User: The target is a SnoaL-like domain-containing protein from Bacteroidota, possibly just one domain of it, and the binder is a 90-residue minibinder.

Target: MKTIKILLLGCMLLFTVQANAQDASAKLIKLMDEAATAWNKGDLDGYMALYSPKATMMMTTGRSGLASIRDLYVKYYFEDGKNKQDLNYTNYEVTMLGKDNALLTGVFILKANDKLKERKGTFSVIFTREKDGWKILHDHSG

Starting binder: MPRLTRRQRRAVERARRLKPNSPEGRALRRAARRLVRRRGPAIARFLRDVVVLLLAGLSSKELRRAFGKDLYDKYADDVQDLIEAFLFGV

Computed backbone of the complex, before any changes:
Amino acid sequence: MKTIKILLLGCMLLFTVQANAQDASAKLIKLMDEAATAWNKGDLDGYMALYSPKATMMMTTGRSGLASIRDLYVKYYFEDGKNKQDLNYTNYEVTMLGKDNALLTGVFILKANDKLKERKGTFSVIFTREKDGWKILHDHSG
Amino acid sequence: MPRLTRRQRRAVERARRLKPNSPEGRALRRAARRLVRRRGPAIARFLRDVVVLLLAGLSSKELRRAFGKDLYDKYADDVQDLIEAFLFGV
Repeated sequence: MKTIKILLLGCMLLFTVQANAQDASAKLIKLMDEAATAWNKGDLDGYMALYSPKATMMMTTGRSGLASIRDLYVKYYFEDGKNKQDLNYTNYEVTMLGKDNALLTGVFILKANDKLKERKGTFSVIFTREKDGWKILHDHSG
Repeated sequence: MPRLTRRQRRAVERARRLKPNSPEGRALRRAARRLVRRRGPAIARFLRDVVVLLLAGLSSKELRRAFGKDLYDKYADDVQDLIEAFLFGV
């Protein structure tokens, strides 16, 4: 009787922890897909809303802040207020780092068009929970 | 080479003096060697200069106007390769 009740409680607690981790992972993946949708509408501000004000990106010159990230996208990935190529993310993997932080990795694909070939690579982002929701704290693409 | 402001000329000269052994210098050099195989040394040098002008602050619109749309667009993909090598080391 007591042993069965302890096992059932343990299973319920484990099931609840697993469900919460899956919910967080699904939410982060949805945020990434929504950001790509914004990019594909030419909405850089909508894409950049996913970044924390404290965000950094790793570049060959070292870590660069949010203004540099935006400038890079405006200058080299947008033209005449539109994205140069459509963006897709695939192969998502999420690892929770406690309740309030996560590692998300995947593959980005910039689709080929009349002017540019397909460009793809891997990426890693650190998500952190902020007052306004989950935000990218650090971005590194390869 | 398009006519540059004095500030832009100075920025180009600084960029051409990038430390060859810096991470960004090594990455750009690797990408330039790949470009030599695809396009030959003269075109690769030209496109490296185009990338230097972009890094110095010229827009794609300014460069398209200076070099002609057809020539600039023909090599847009190679220019993007060099930019990405400089920024991300790929």

What is the site like?

Reply: It combines a hydrophobic patch (target M57, L72, Y76 and Y77), a loop carrying target T60 and T61, and charged residues including target K75, E79, K84, K117 and R119. All structures and outcomes here are computed predictions, untested by experiment.

User: The first round changes binder P20, a loop residue with no lasting target contact. With P20A, would the complex be more or less stable?

Reply: About equally stable, by prediction. A20 makes no lasting contact either, which probably explains it. The starting binder remains the working design, against which mutations are judged.

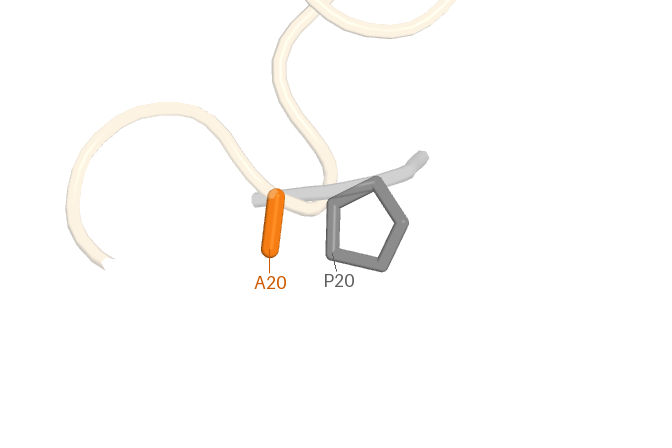
P20A, with the old binder overlaid on the new pose, old side chain gray and new orange; target residues, blue in close-ups, are too distant to appear. Here and below, any dashes link polar atoms that lie close in one sampled model; only those that persist from model to model count as bonds in the text.

User: Binder E24, in helix 2, rests against target T61. Is E24T favourable or unfavourable for binding?

Reply: Unfavourable in the model. T24 has no persistent target partner, so the shorter side chain may give up that contact without replacing it. E24 stays.

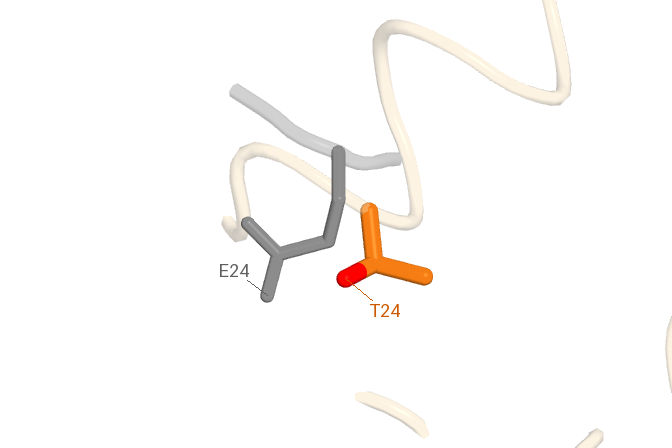
E24T, with the old binder overlaid on the new pose and no target residue near enough to draw.

User: Binder I83, in helix 5, lies against target Y76. Is binding lost with I83L?

Reply: Yes, predicted binding declines. L83 still meets target Y76, but binder L87 loses a backbone hydrogen bond to target T60. Leucine's different branching may nudge the end of the helix.

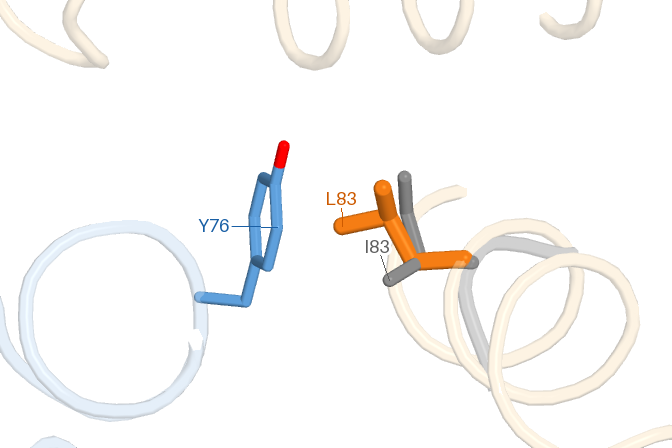
I83L beside target Y76.

User: I need a binder at least as good as the working design. Does I83N, at that same contact with target Y76, clear the bar?

Reply: Yes, and it is predicted to surpass it by far. N83 still touches target Y76. Binder L54 now meets that tyrosine, the binder L58 backbone hydrogen-bonds to it, and binder S59 reaches target K75, though binder E24 leaves target T61 and binder E84 loses its hydrogen bond to target Y77. The gain may come from this resettling. I83N enters the working design.

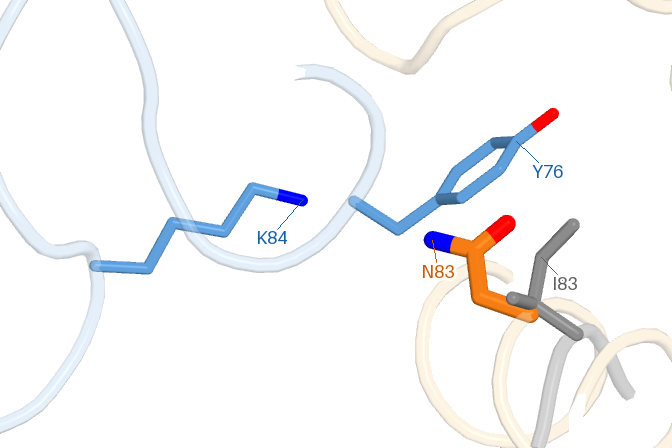
I83N with target Y76 and K84.

User: Binder A85, in helix 5, hydrogen-bonds through its backbone to target T60. Rate A85K as positive, negative or null for affinity.

Reply: Strongly negative, the prediction says. K85 only grazes target T60, although binder V90 gains contact with target G142. A long, charged side chain may hinder the backbone's approach to the loop.

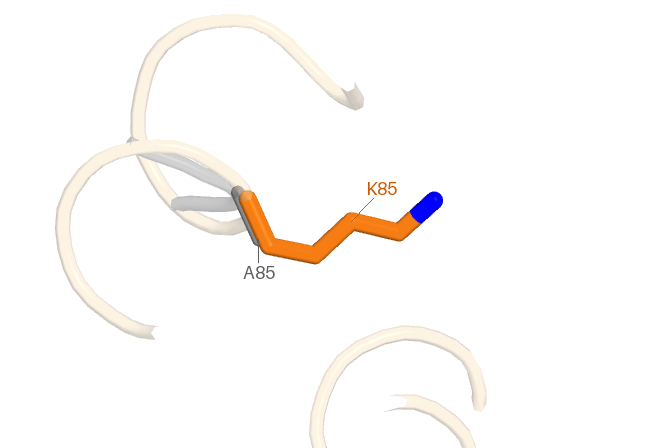
A85K, with no target residue close enough to show.

User: In helix 5, binder D77 touches target L116 and K117 and forms a salt bridge with target R119. Binder F86 and L87 make backbone hydrogen bonds to target T60 and contact target Y76, with L87 also reaching target L72. How does predicted affinity change with D77W, F86T and L87W?

Reply: It falls sharply. The binder cannot be placed reliably, so its new contacts are unknown. Lost charge pairing and crowding by tryptophan are plausible causes, but no single mutation can be blamed.

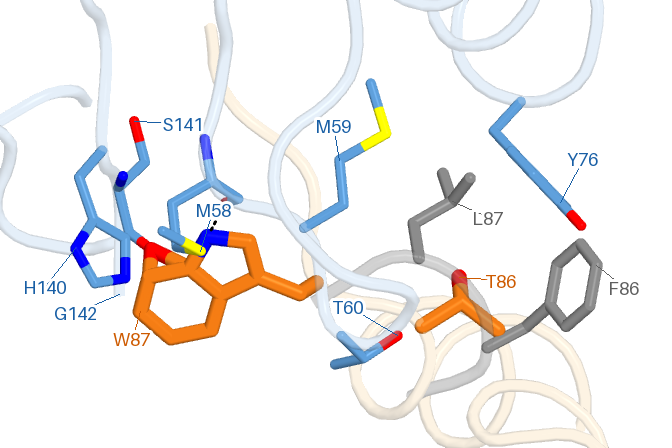
L87W and F86T amid target M58, M59, T60, Y76, H140, S141 and G142.

User: Binder loop residue L58 bonds through its backbone to target Y76. In helix 5, binder N83 touches that tyrosine and binder K74 has no regular partner. Would L58F, K74E and N83I make the complex more or less stable?

Reply: Much less stable, as modelled. I83 keeps contact with target Y76, but F58 and E74 have no lasting contacts. Binder L54 leaves target Y76, and binder S59 and S60 leave target K75. Disruption around the binder loop may outweigh contacts gained in helix 5. The working design keeps N83.

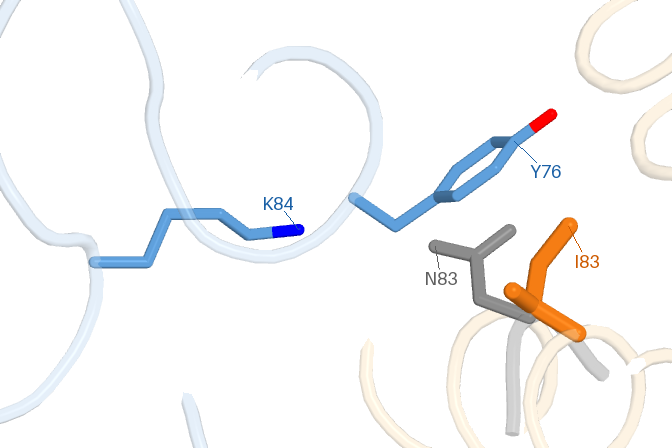
N83I with target Y76 and K84.

User: Binder R64, in helix 4, forms a salt bridge with target E79 but sits near the like-charged target K115. Is R64Y favourable for binding?

Reply: It is predicted to be unfavourable. Y64 holds on to nothing, suggesting that losing the salt bridge costs more here than easing the repulsion gains.

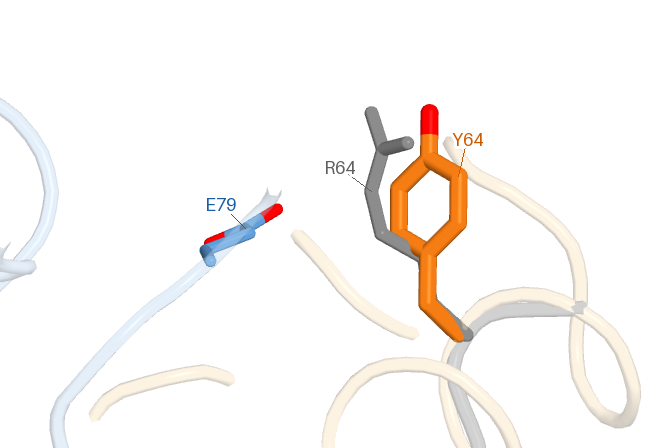
R64Y near target E79.

User: Binder F86 touches target Y76 and bonds through its backbone to target T60. Is binding lost with F86I alone?

Reply: Yes, computed binding declines steeply. I86 keeps both contacts, but others rearrange: the backbone bonds from binder L58 to target Y76 and binder A85 to target T60 disappear. Branching close to the backbone may fit this helix end poorly.

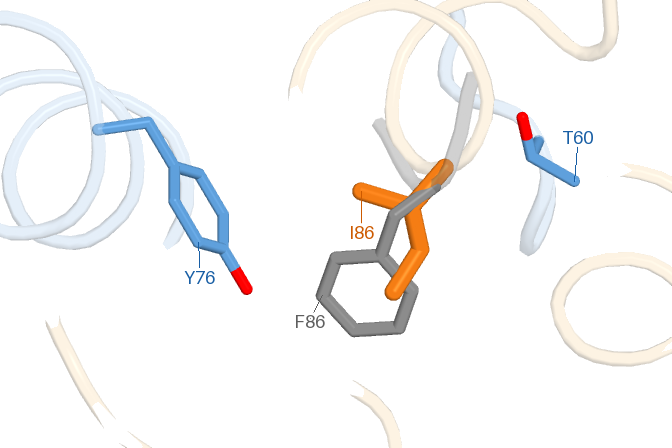
F86I with target T60 and Y76.

User: This round combines P20A, A44R and N83I. Binder P20 and A44, the latter in helix 3, lack stable target contacts, while N83 touches target Y76. Is the variant at least as good as the working design?

Reply: Yes, it is predicted to surpass it, and all three mutations carry forward. I83 touches target Y76, while A20 and R44 stay off the interface. Binder E24, F88 and V90 gain contacts with target T61, M57 and G142 respectively, while binder R64 loses its salt bridge and binder A85 its backbone bond. Since I83 restores the starting residue and P20A alone looks neutral, A44R is the likely contributor, at least alongside A20. The contacts don't reveal how.

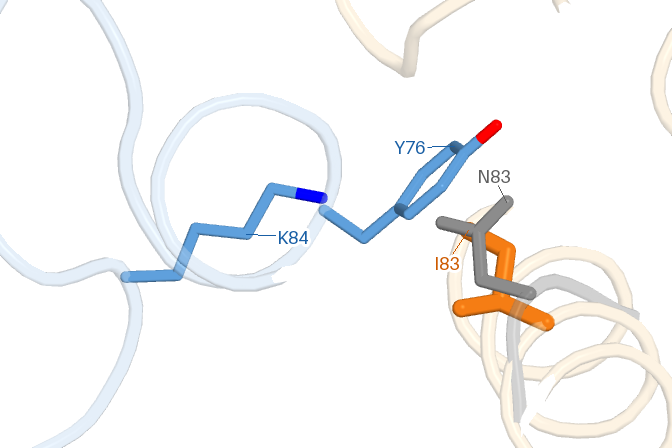
N83I beside target Y76 and K84.

User: Binder L54 in helix 3 contacts target Y76, binder loop residue S59 contacts target K75, and binder E84 in helix 5 pairs with target R119. How do L54F, S59Y and E84A rate for affinity?

Reply: Most likely very negative, by prediction. No dependable arrangement of the complex emerges. Larger rings may crowd the site while alanine removes a salt bridge, but these effects can't be separated.

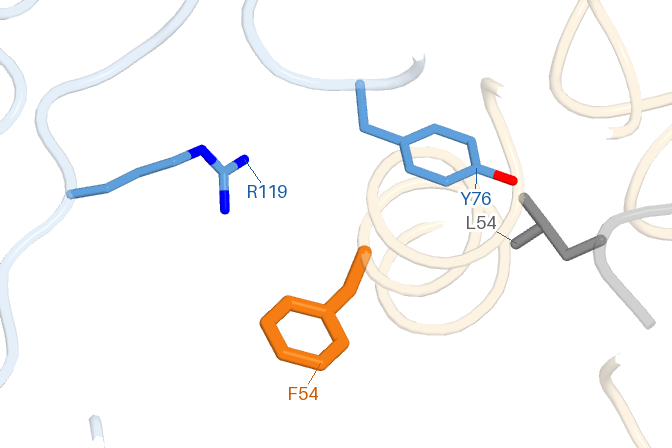
L54F, with the variant overlaid on the earlier design's pose, near target Y76 and R119.

User: In helix 4, binder S60 hydrogen-bonds to target K75 and K84, and binder K61 pairs with target D80. Binder L87 contacts target T60, L72 and Y76. Describe the effect of S60E, K61R and L87Q.

Reply: Predicted affinity falls a long way. E60 forms a salt bridge with target K84 but approaches the negative target E79, and R61 loses the pairing with target D80. Q87 keeps target T60 and L72 but trades Y76 for Y77. Repulsion, the lost pairing or a polar amide in the hydrophobic patch could each contribute.

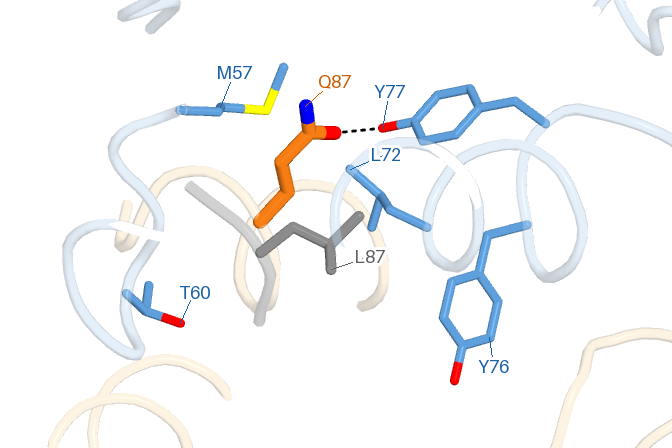
L87Q among target M57, T60, L72, Y76 and Y77.

User: Binder P23 in helix 2 only brushes target T60, as binder Y72 in helix 5 does target K84. Binder S60 bonds to target K75 and K84. Would P23M, S60Q and Y72W leave the complex more or less stable?

Reply: Far less stable, the model suggests. M23 still brushes target T60, and W72 has no lasting contact. Q60 keeps target K75 and K84 and adds Y76 and F78, while binder K61 loses its salt bridge to target D80. The contacts don't readily explain so large a drop.

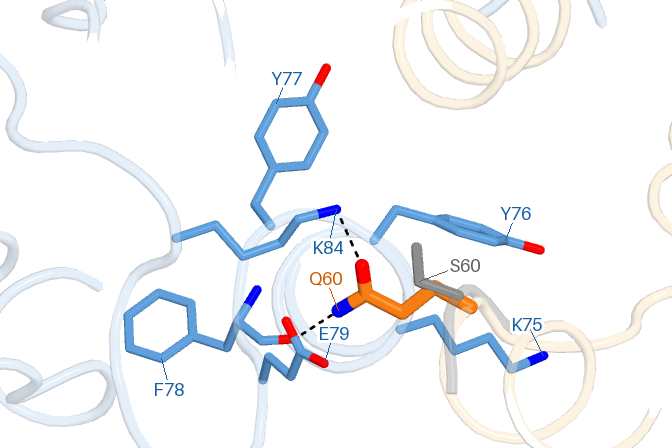
S60Q with target K75, Y76, Y77, F78, E79 and K84.

User: Binder R64 now hardly reaches target E79. In helix 5, binder D81 forms salt bridges with target K117 and R119, and binder I83 meets target Y76. Are R64N, D81Y and I83A together favourable for binding?

Reply: They are expected to be highly unfavourable. The binder shifts, with N64 grazing target E79, Y81 grazing target R119 and A83 still touching target Y76. Binder Q80 loses its hydrogen bond to that tyrosine's backbone. Removing an acid from the basic patch is a plausible cause, though it isn't isolated.

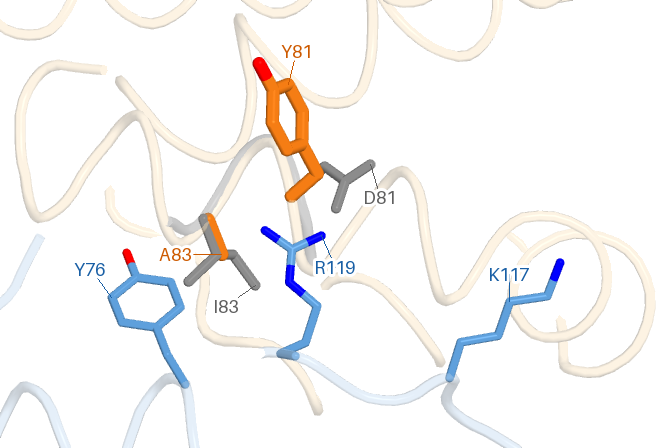
D81Y and I83A with target Y76, K117 and R119.

User: Binder E24 again rests on target T61. Is binding lost with E24S?

Reply: No, predicted binding is preserved. S24 hydrogen-bonds to target T60, perhaps supplying the replacement contact that threonine lacks in the starting binder. The working design keeps E24.

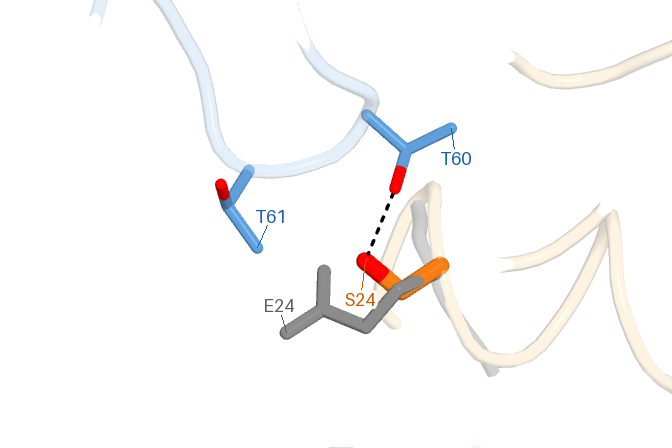
E24S with target T60 and T61.

User: Binder E62, in helix 4, has no persistent target contact. Does E62Q meet the bar set by the working design?

Reply: Yes, it roughly matches it in the model. Q62 also stays clear of the target, so this charge probably matters little. The mutation isn't adopted.

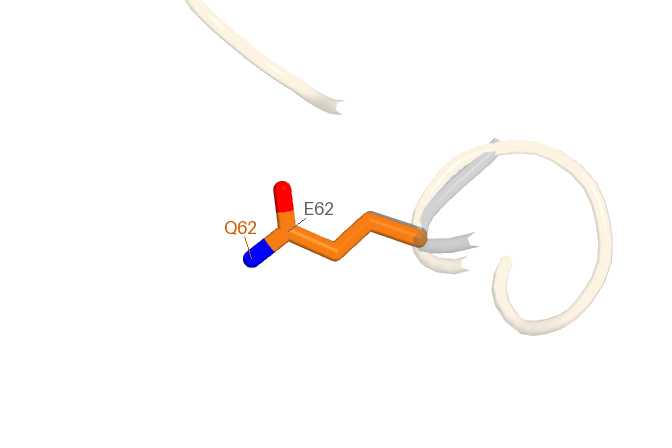
E62Q, with no target residue within drawing range.

User: Binder L58 bonds through its backbone to target Y76, binder A76 in helix 5 skims target K115 and L116, and the binder's terminal V90 touches target G142. Rate L58E, A76V and V90T for affinity.

Reply: Null, most likely, as computed. E58 and T90 retain the old contacts, which may explain the tolerance. Binder V76 and Q80 settle against target L116 without evident net benefit, and the working design stands.

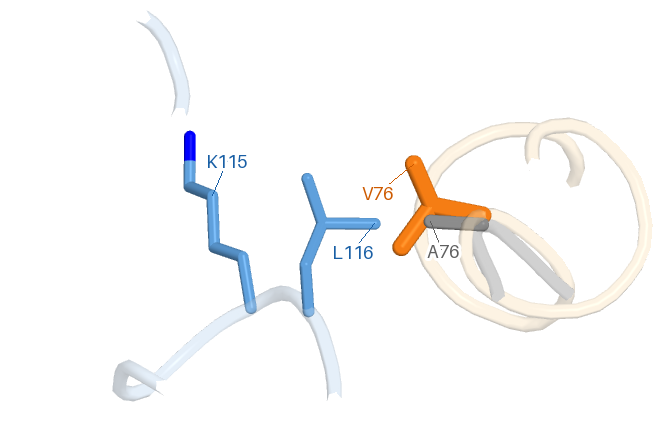
A76V with target K115 and L116.

User: Binder F86 still contacts target T60 and Y76. What does F86R do to predicted affinity?

Reply: Predicted affinity holds steady. R86 keeps the backbone bond to target T60 and both lies against and hydrogen-bonds to target Y76, though binder L87 leaves that ring. Like phenylalanine and unlike isoleucine, arginine is unbranched near the backbone, which may explain its fit. F86 stays.

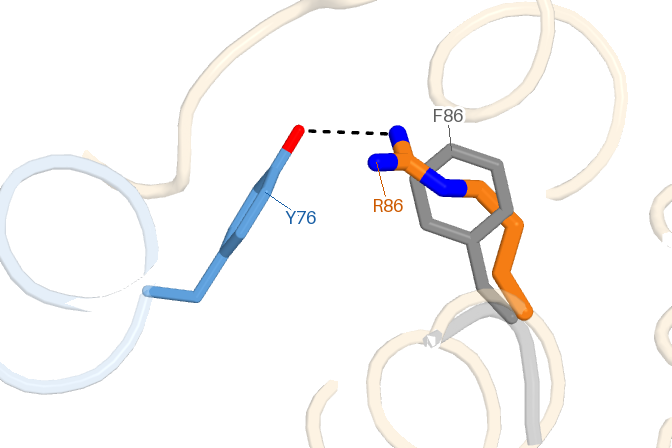
F86R beside target Y76.

User: Which design is best overall?

Reply: The one carrying P20A and A44R, with I83 restored. It is predicted to be far better than the start, with a confidently modelled interface.

Final binder: MPRLTRRQRRAVERARRLKANSPEGRALRRAARRLVRRRGPAIRRFLRDVVVLLLAGLSSKELRRAFGKDLYDKYADDVQDLIEAFLFGV

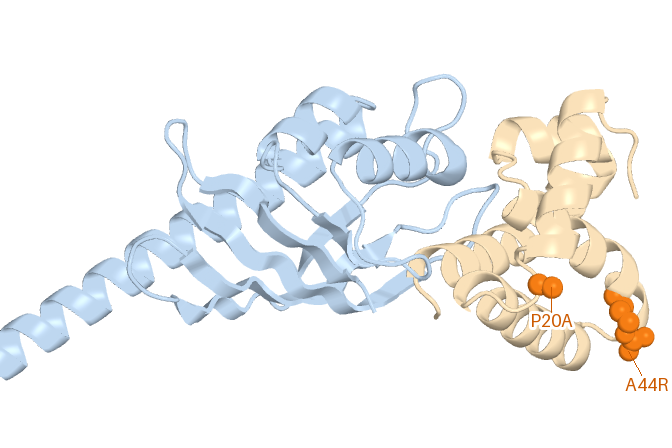
The whole final complex, target pale blue and binder pale orange, with side chains that differ from the start as orange spheres.

User: What does this target want from a binder?

Reply: The predictions favour an interface carried by helix 5. Acidic binder D77, D81 and E84 face the target K117 and R119 patch, and binder Q80 adds hydrogen bonds. Hydrophobic binder I83, F86, L87 and F88 cover target M57, L72, Y76 and Y77, while the nearby backbone bonds to target T60. Binder position 83 can also take asparagine, depending on context, and 86 tolerates arginine.

Binder residues 54 to 61 provide a second grip: L54 against target Y76, backbone bonds to target K75 and Y76, small serines at 59 and 60, and K61 paired with target D80. Away from the interface, the predictions favour keeping binder R44 with A20.

They disfavour E24T, R64Y, I83L, A85K and F86I in the designs where each appears. Removing the helix 5 acids, enlarging residues in the second grip or replacing L87 also looks risky, though that evidence comes only from combined mutations.